# Fitting a nanobody to a mixed surface on a PemK/MazF toxin

A surface that mixes aromatic and aliphatic side chains with charged ones poses a double chemical problem: a binder must shield the nonpolar groups from water without stranding the polar groups beside them. The site considered here, on a PemK/MazF family toxin from a type II toxin-antitoxin system of Alphaproteobacteria, was such a surface.

Target sequence: MSGYVPDAGDIIWIDMSPQAGQETAFRHPAVVLTPSYYSVATGLALIVPMTTKAKGGSFEVPMRGEQRAKGVVLANELRTVDYAARNAEKFDRCPSDVLRTIRDIGEALVRGE

Starting nanobody (VHH) sequence: QVQLVESGGGMVQPGGSLRLSCAASGFTFSDDDMHWVRRAPGKGPEWVSTIDSSDTMISYADSVEGRFTISRDNAKNTLYLQMNSLKPEDTALYYCAKTDFEGGRITNVYWGQGTQVTVSS

Predicted complex (target, then binder):
Amino acid sequence: MSGYVPDAGDIIWIDMSPQAGQETAFRHPAVVLTPSYYSVATGLALIVPMTTKAKGGSFEVPMRGEQRAKGVVLANELRTVDYAARNAEKFDRCPSDVLRTIRDIGEALVRGE
Amino acid sequence: QVQLVESGGGMVQPGGSLRLSCAASGFTFSDDDMHWVRRAPGKGPEWVSTIDSSDTMISYADSVEGRFTISRDNAKNTLYLQMNSLKPEDTALYYCAKTDFEGGRITNVYWGQGTQVTVSS
């Protein structure tokens, strides 16, 4: 019955481990960049992590507004993840202006601009 | 140096409650995400709950959601876990943990010594 499929703009909890194949996974927030049709087809999602420890770097995008998620998005830390294996769980939505900024940074990095 | 000291464990009957505390020192507690992890007899570590530095992003393992409440008091450098409706399956050594997060990944984990929770008749 339960089968969450990530969609672009979702803010999720996802499992992260300090080292691959080891120890306890810890829950960490991230923003989903890929649309749900990609995730249905592949079992994967492209994400960028969030952190509350902003350093003021040019790739940090502040999460703004009234949603539960707080901190900055590390827009340069793109990752493809198996969302089901990492227990992805949606808890919020990214505002459209914030998502646009995240996407602009990611696009520029991919294009080498 | 980072120190995390858990307390508040003990023996309790099924259906009972306990409140765990974790006293933190040696770092800026208000800057960091904090976690509870437990290790049951003969089992590996099981993540229980996470709370962010601003007390607004909280997550629980499915096995404890609705029964456990994580909280923090940044003025007292203390992390808490309120455990209600305890079950024998909750018997474990409970650890407080802090994670360092850099470059989009966890780069280090600091653990306390643990406090024992035993739920039995």

All structures and outcomes were computed, and none was confirmed by experiment. Residues are numbered sequentially along each chain rather than by an antibody scheme, and they belong to the binder unless assigned to the target.

In the starting model, target F26 was surrounded by H35 of CDR1, the framework residues V37, W47 and W111, and several CDR3 side chains. CDR2 lay against target W13, while D32 and E102 formed salt bridges with target K53 and K55, respectively. Each mutant was made from, and compared with, the running best, initially this starting design.

## The CDR3 loop at target H28

F101→Y with G103→N yielded a far looser predicted binder, and both mutations were discarded. F101 had rested against target M16, H28, P49 and T51. Tyrosine gained a hydrogen bond to the histidine but lost the proline and threonine, while N103 met target E77. The added hydroxyl may have fitted this largely nonpolar recess poorly, although its effect was not separated from the loss of a flexible glycine.

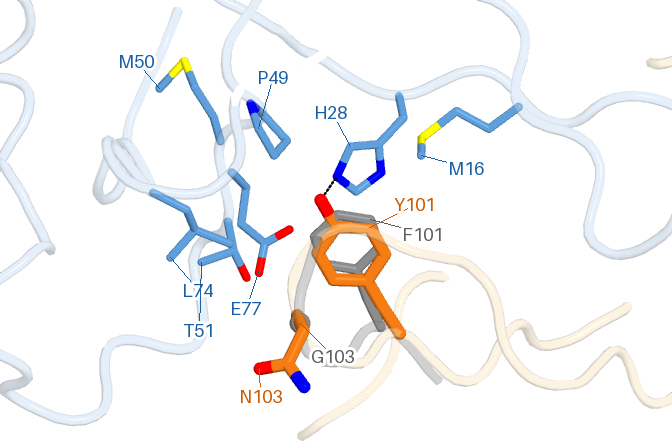
F101→Y and G103→N near target M16, H28, P49, T51 and E77, with old side chains gray, new ones orange and target residues blue. Each close-up shows one of several predicted models, with close polar atoms joined by dashes; the text follows the consensus of the predictions, so the two can differ.

The binder with T50→A and F101→P was predicted to underperform the running best by a wide margin. It could not be placed reliably on the target, so its contacts were unknown. T50 had only grazed target R27, which made proline the likelier culprit, since it removed a well-seated aromatic ring and constrained the CDR3 backbone.

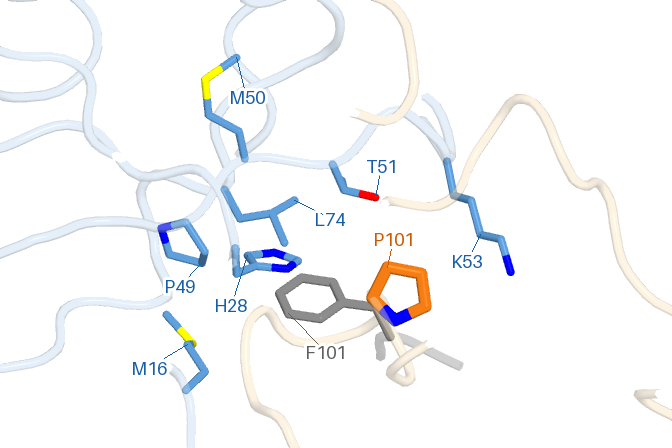
F101→P, shown with target M16, H28, P49, T51 and L74.

## CDR2 and CDR1, from target W13 to K53

When edited by D52→Y and S59→D, the binder was expected to bind more strongly, and it became the running best. D52 had scarcely reached target T52, whereas tyrosine lay against target W13, H28, P29 and T52 and hydrogen-bonded to target H28 and the R27 backbone. D59 stayed on target W13 and formed a salt bridge with target R27, though it also approached the like-charged target E89. Either the filled space or the new ion pair could have supplied the gain.

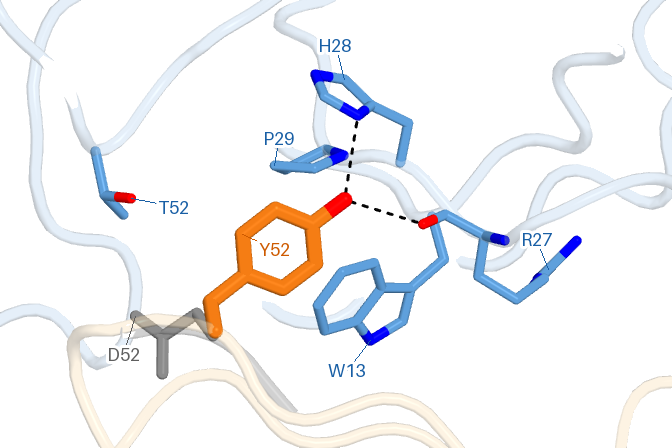
D52→Y among target W13, R27, H28, P29 and T52.

According to the prediction, S30→P, D31→N, D32→E and D59→N made the binder better at holding the target, and all were carried forward. The CDR1 contacts changed little, with E32 preserving the salt bridge to target K53. Neutral N59 remained on target W13, shedding both the attraction to target R27 and the repulsion from target E89. That relief might have helped, but D62 now neared the same glutamate and Y52 lost contacts, so the gain was not clearly explained.

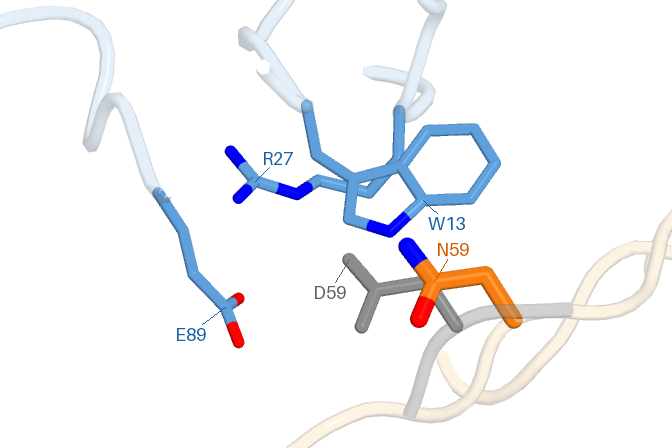
D59→N beside target W13, R27 and E89.

The mutant carrying N31→E, Y52→K, F101→L and E102→Y was expected to bind far less avidly than the running best and was dropped. Leucine retained target H28 but not T51 or L74, Y102 gave up the salt bridge to target K55, and K52 lost the hydrogen bond to the target R27 backbone. E31 remained peripheral. Any of these losses could have contributed.

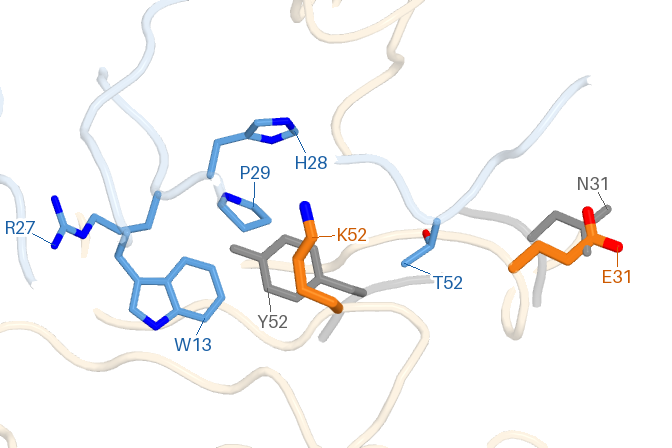
Y52→K and N31→E, with target W13, R27, H28, P29 and T52.

## The nonpolar patch around target F26 and H28

N31→S and I106→L, applied together, yielded a looser binder in the model and were not kept. Position 31 still only brushed target K53. I106 had spanned target M16, P18 and F26, whereas leucine touched target S17 in place of F26, and the E102 salt bridge disappeared. Moving the branch point of the side chain may have shifted the whole loop.

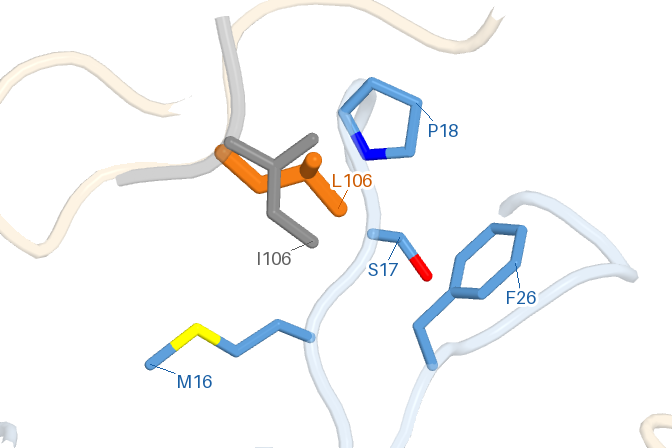
I106→L beside target M16, S17, P18 and F26.

The binder with N31→L and H35→L fell far short of the running best in predicted binding. L31 stayed at the margin and L35 still met target F26, but W111 lost target T24 and F26, and P45 lost target E23. The flat, polar histidine may have organized this framework face in a way that branched leucine could not.

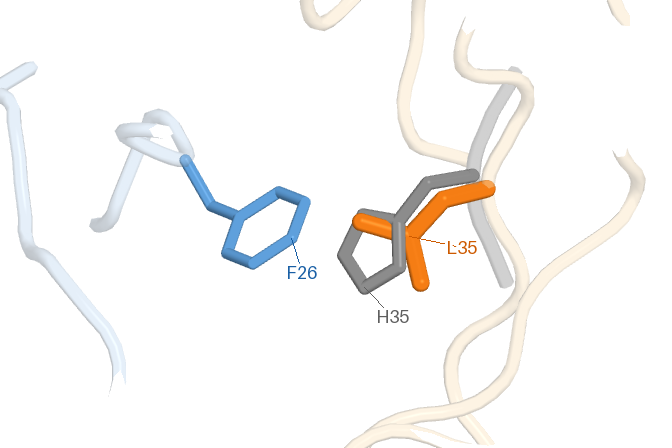
H35→L next to target F26.

Once edited by Y52→W and F101→W, the binder was computed to bind much less strongly, and the pair was rejected. W52 covered more of the target than tyrosine had but lacked its backbone hydrogen bond. W101 met target M16 and H28 while losing target T51 and L74, suggesting that indole was too bulky to sit where the phenyl ring had.

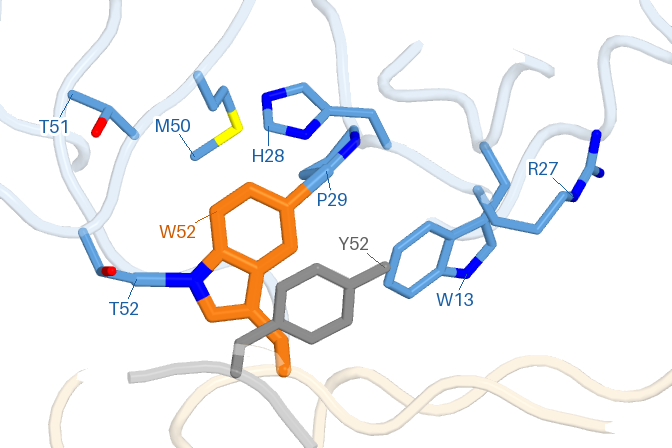
Y52→W among target W13, H28, P29, T51 and T52.

## CDR2 and the lysine-bearing rim

By the prediction, Y52→I with N59→S made the binder no better or worse at holding the target, so the running best stood. Isoleucine traded the hydrogen bond to the target R27 backbone for contact with target P29, keeping target W13, and S59 lay against target W13 and R27. The tyrosine hydroxyl thus appeared dispensable, at least in this combination.

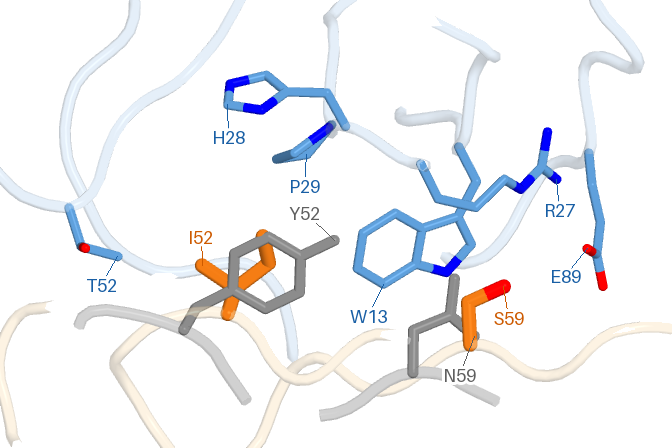
Y52→I and N59→S near target W13, R27, P29 and E89.

The mutant combining E32→D, S53→I, E102→S and R105→E was predicted to bind far less avidly and was set aside. D32 kept the salt bridge to target K53, and E105 turned a repulsion from target R79 into an ion pair. However, I53 lost the hydrogen bond to target T52, and S102 the salt bridge to target K55. These losses, or the added bulk at position 53, apparently outweighed the new pairing.

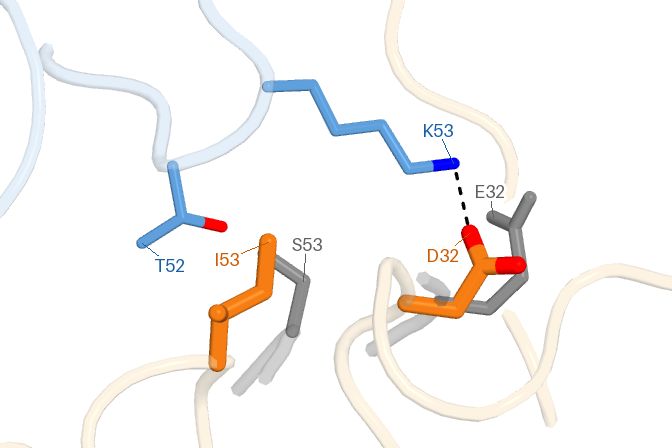
S53→I and E32→D beside target T52 and K53.

Y52→I, I58→T, N59→S and R105→E yielded a binder modelled as equivalent to the running best, which was retained. I52 again met target W13 and P29, S59 stayed on the tryptophan, and T58 hardly engaged. This time E105 hydrogen-bonded to target Q19 instead of pairing with target R79, suggesting that it had no fixed partner.

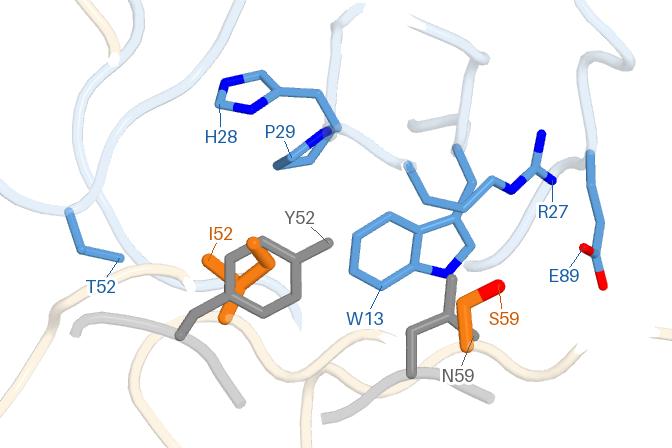
Y52→I and N59→S, with target W13, R27, H28 and P29.

The binder with S53→D, F101→Y, G103→N and V109→Y greatly underperformed the running best in the prediction. No dependable binding geometry emerged, so new contacts could not explain the result. The mutations had altered a hydrogen-bond partner of target T52 and a valine against target P18 and F26, besides repeating the CDR3 pair that had already fared poorly.

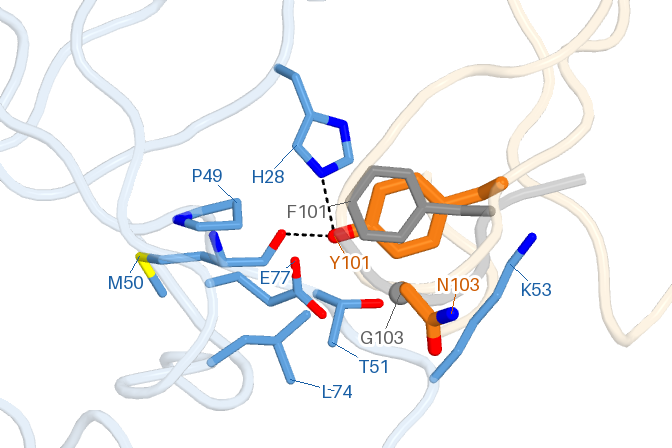
F101→Y and G103→N, with target H28, P49, T51, L74 and E77.

With Y52→I and S53→G, the binder was expected to bind more strongly, and it replaced the running best. I52 sat against target W13 and P29, while glycine surrendered the hydrogen bond to target T52. Nearby, D33 gained a salt bridge to target K53, T56 a hydrogen bond to the target R68 backbone, and M57 contact with target P29, although some framework contacts were lost. Glycine may have let CDR2 settle differently, but the earlier I52 mutants also carried N59→S, so its contribution was not isolated.

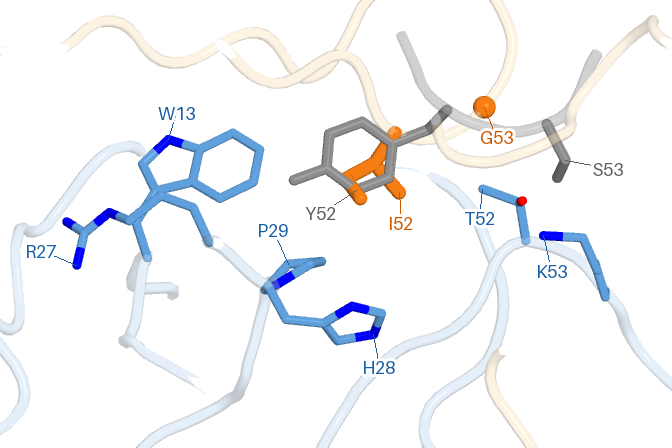
Y52→I and S53→G near target W13, P29, T52 and K53.

## The flanks of the aromatic patches

According to the model, D33→F, T50→Q, T99→I and V109→P made the binder far worse at holding the target, and none was kept. The complex was too uncertain for its contacts to be read. Phenylalanine necessarily removed the charge that had paired with target K53, and the other mutations altered residues lying against target R27, F26 and P18, leaving several possible causes.

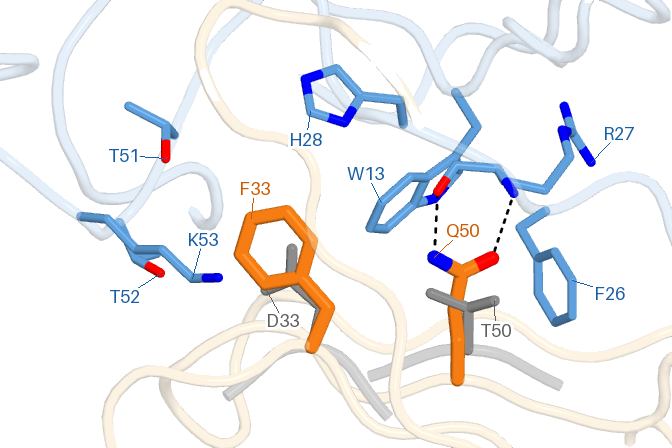
D33→F and T50→Q, with target F26, R27, T52 and K53.

The mutant bearing G53→A, I58→T, N59→S and E102→G was expected to bind less avidly than the running best. Positions 53 and 58 remained marginal contacts. S59 lacked the hydrogen bonds that N59 by then made to target R27 and E89, G102 could not pair with target K55, and the D33 salt bridge also lapsed. This thinning of polar contacts plausibly accounted for the decline.

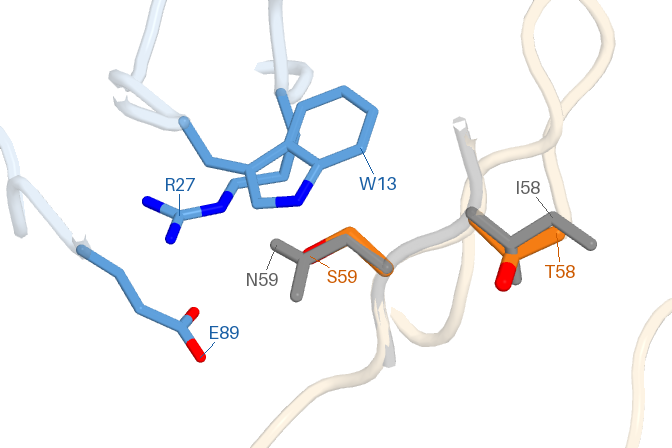
N59→S and I58→T near target W13, R27 and E89.

T56→H with M57→F yielded a looser predicted binder and was not adopted. H56 lost the contact with target R68, including the hydrogen bond to its backbone. F57 kept the methionine's partners, target W13, P29, A69 and F91, and added target M50, T52 and K70. Either the rigid ring fitted less comfortably or its wider reach failed to repay the loss of threonine.

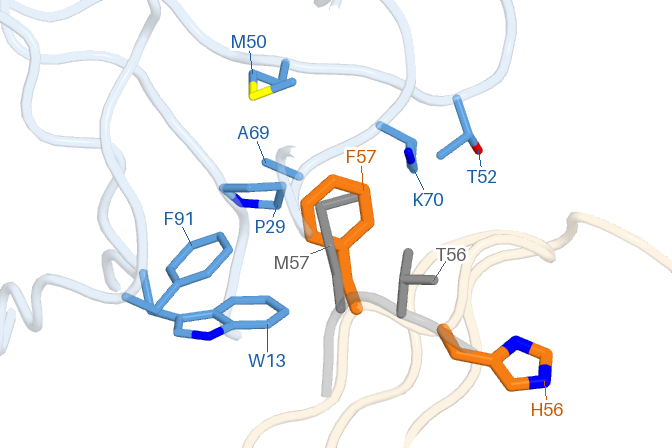
M57→F and T56→H near target W13, P29, A69, K70 and F91.

The binder with M57→Q and V109→M was computed to underperform the running best. Glutamine hydrogen-bonded to the target K70 backbone but left target P29 and F91, and the D33 salt bridge was lost. M109 preserved the contacts with target P18 and F26. A polar amide on a nonpolar patch therefore seemed the likelier liability, though it was not tested alone.

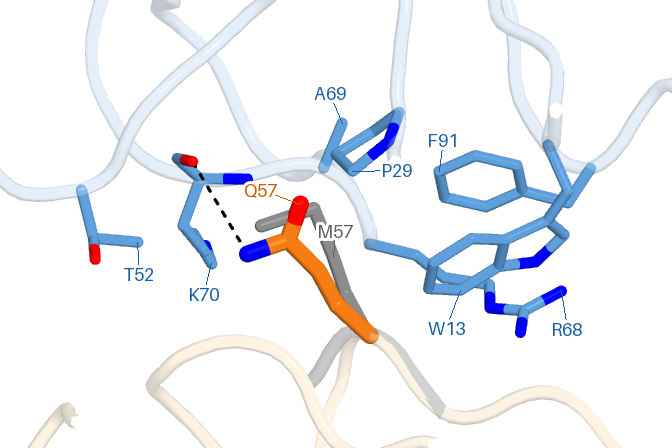
M57→Q among target W13, P29, A69, K70 and F91.

After E32→Y, I58→Y, G103→H and R105→N, the binder was predicted to bind less strongly, and the running best was unchanged. The new rings made only glancing contact, as their predecessors had. N105 gained a hydrogen bond to target R79, but D33 lost its salt bridge to target K53. Peripheral bulk may have disturbed that pairing while burying little surface.

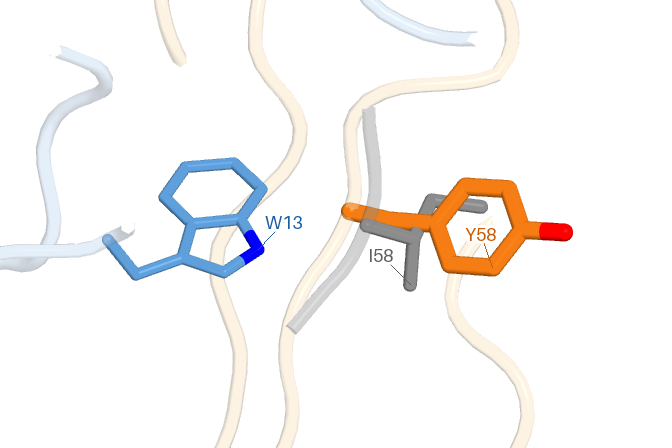
I58→Y beside target W13.

## The interface as a whole

The best design overall was the one produced by Y52→I and S53→G. It differed from the start by S30→P, D31→N, D32→E, D52→I, S53→G and S59→N, and was predicted to bind far better, with a confidently modelled interface.

Final sequence: QVQLVESGGGMVQPGGSLRLSCAASGFTFPNEDMHWVRRAPGKGPEWVSTIIGSDTMINYADSVEGRFTISRDNAKNTLYLQMNSLKPEDTALYYCAKTDFEGGRITNVYWGQGTQVTVSS

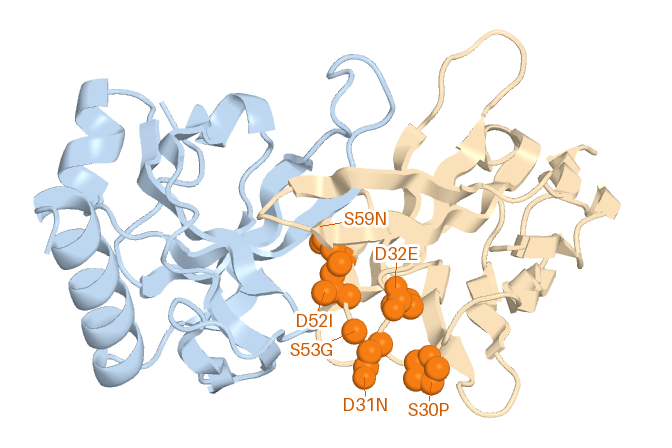
The whole final complex, with the target pale blue, the binder pale orange and side chains that differ from the start as orange spheres.

The predictions favored a closely fitted nonpolar core, although mutations always came in groups and single-position preferences remain inferences. Phenylalanine suited position 101, against target M16, H28, P49 and T51; every mutant with tyrosine, tryptophan, leucine or proline there fared far worse. Target F26 was best served by H35, T99, I106, V109 and W111. Around target W13 and P29, the preferred arrangement was isoleucine at 52, with tyrosine also accommodated, beside glycine at 53 and a flexible, nonpolar methionine at 57.

Around this core, the predictions favored acidic side chains at 33 and 102 for target K53 and K55, threonine at 56 for the target R68 backbone, and a neutral amide at 59 between target R27 and E89. They argued against reshaping the core side chains, removing the lysine partners, or adding rings at the periphery, even when such mutants gained a hydrogen bond or salt bridge elsewhere.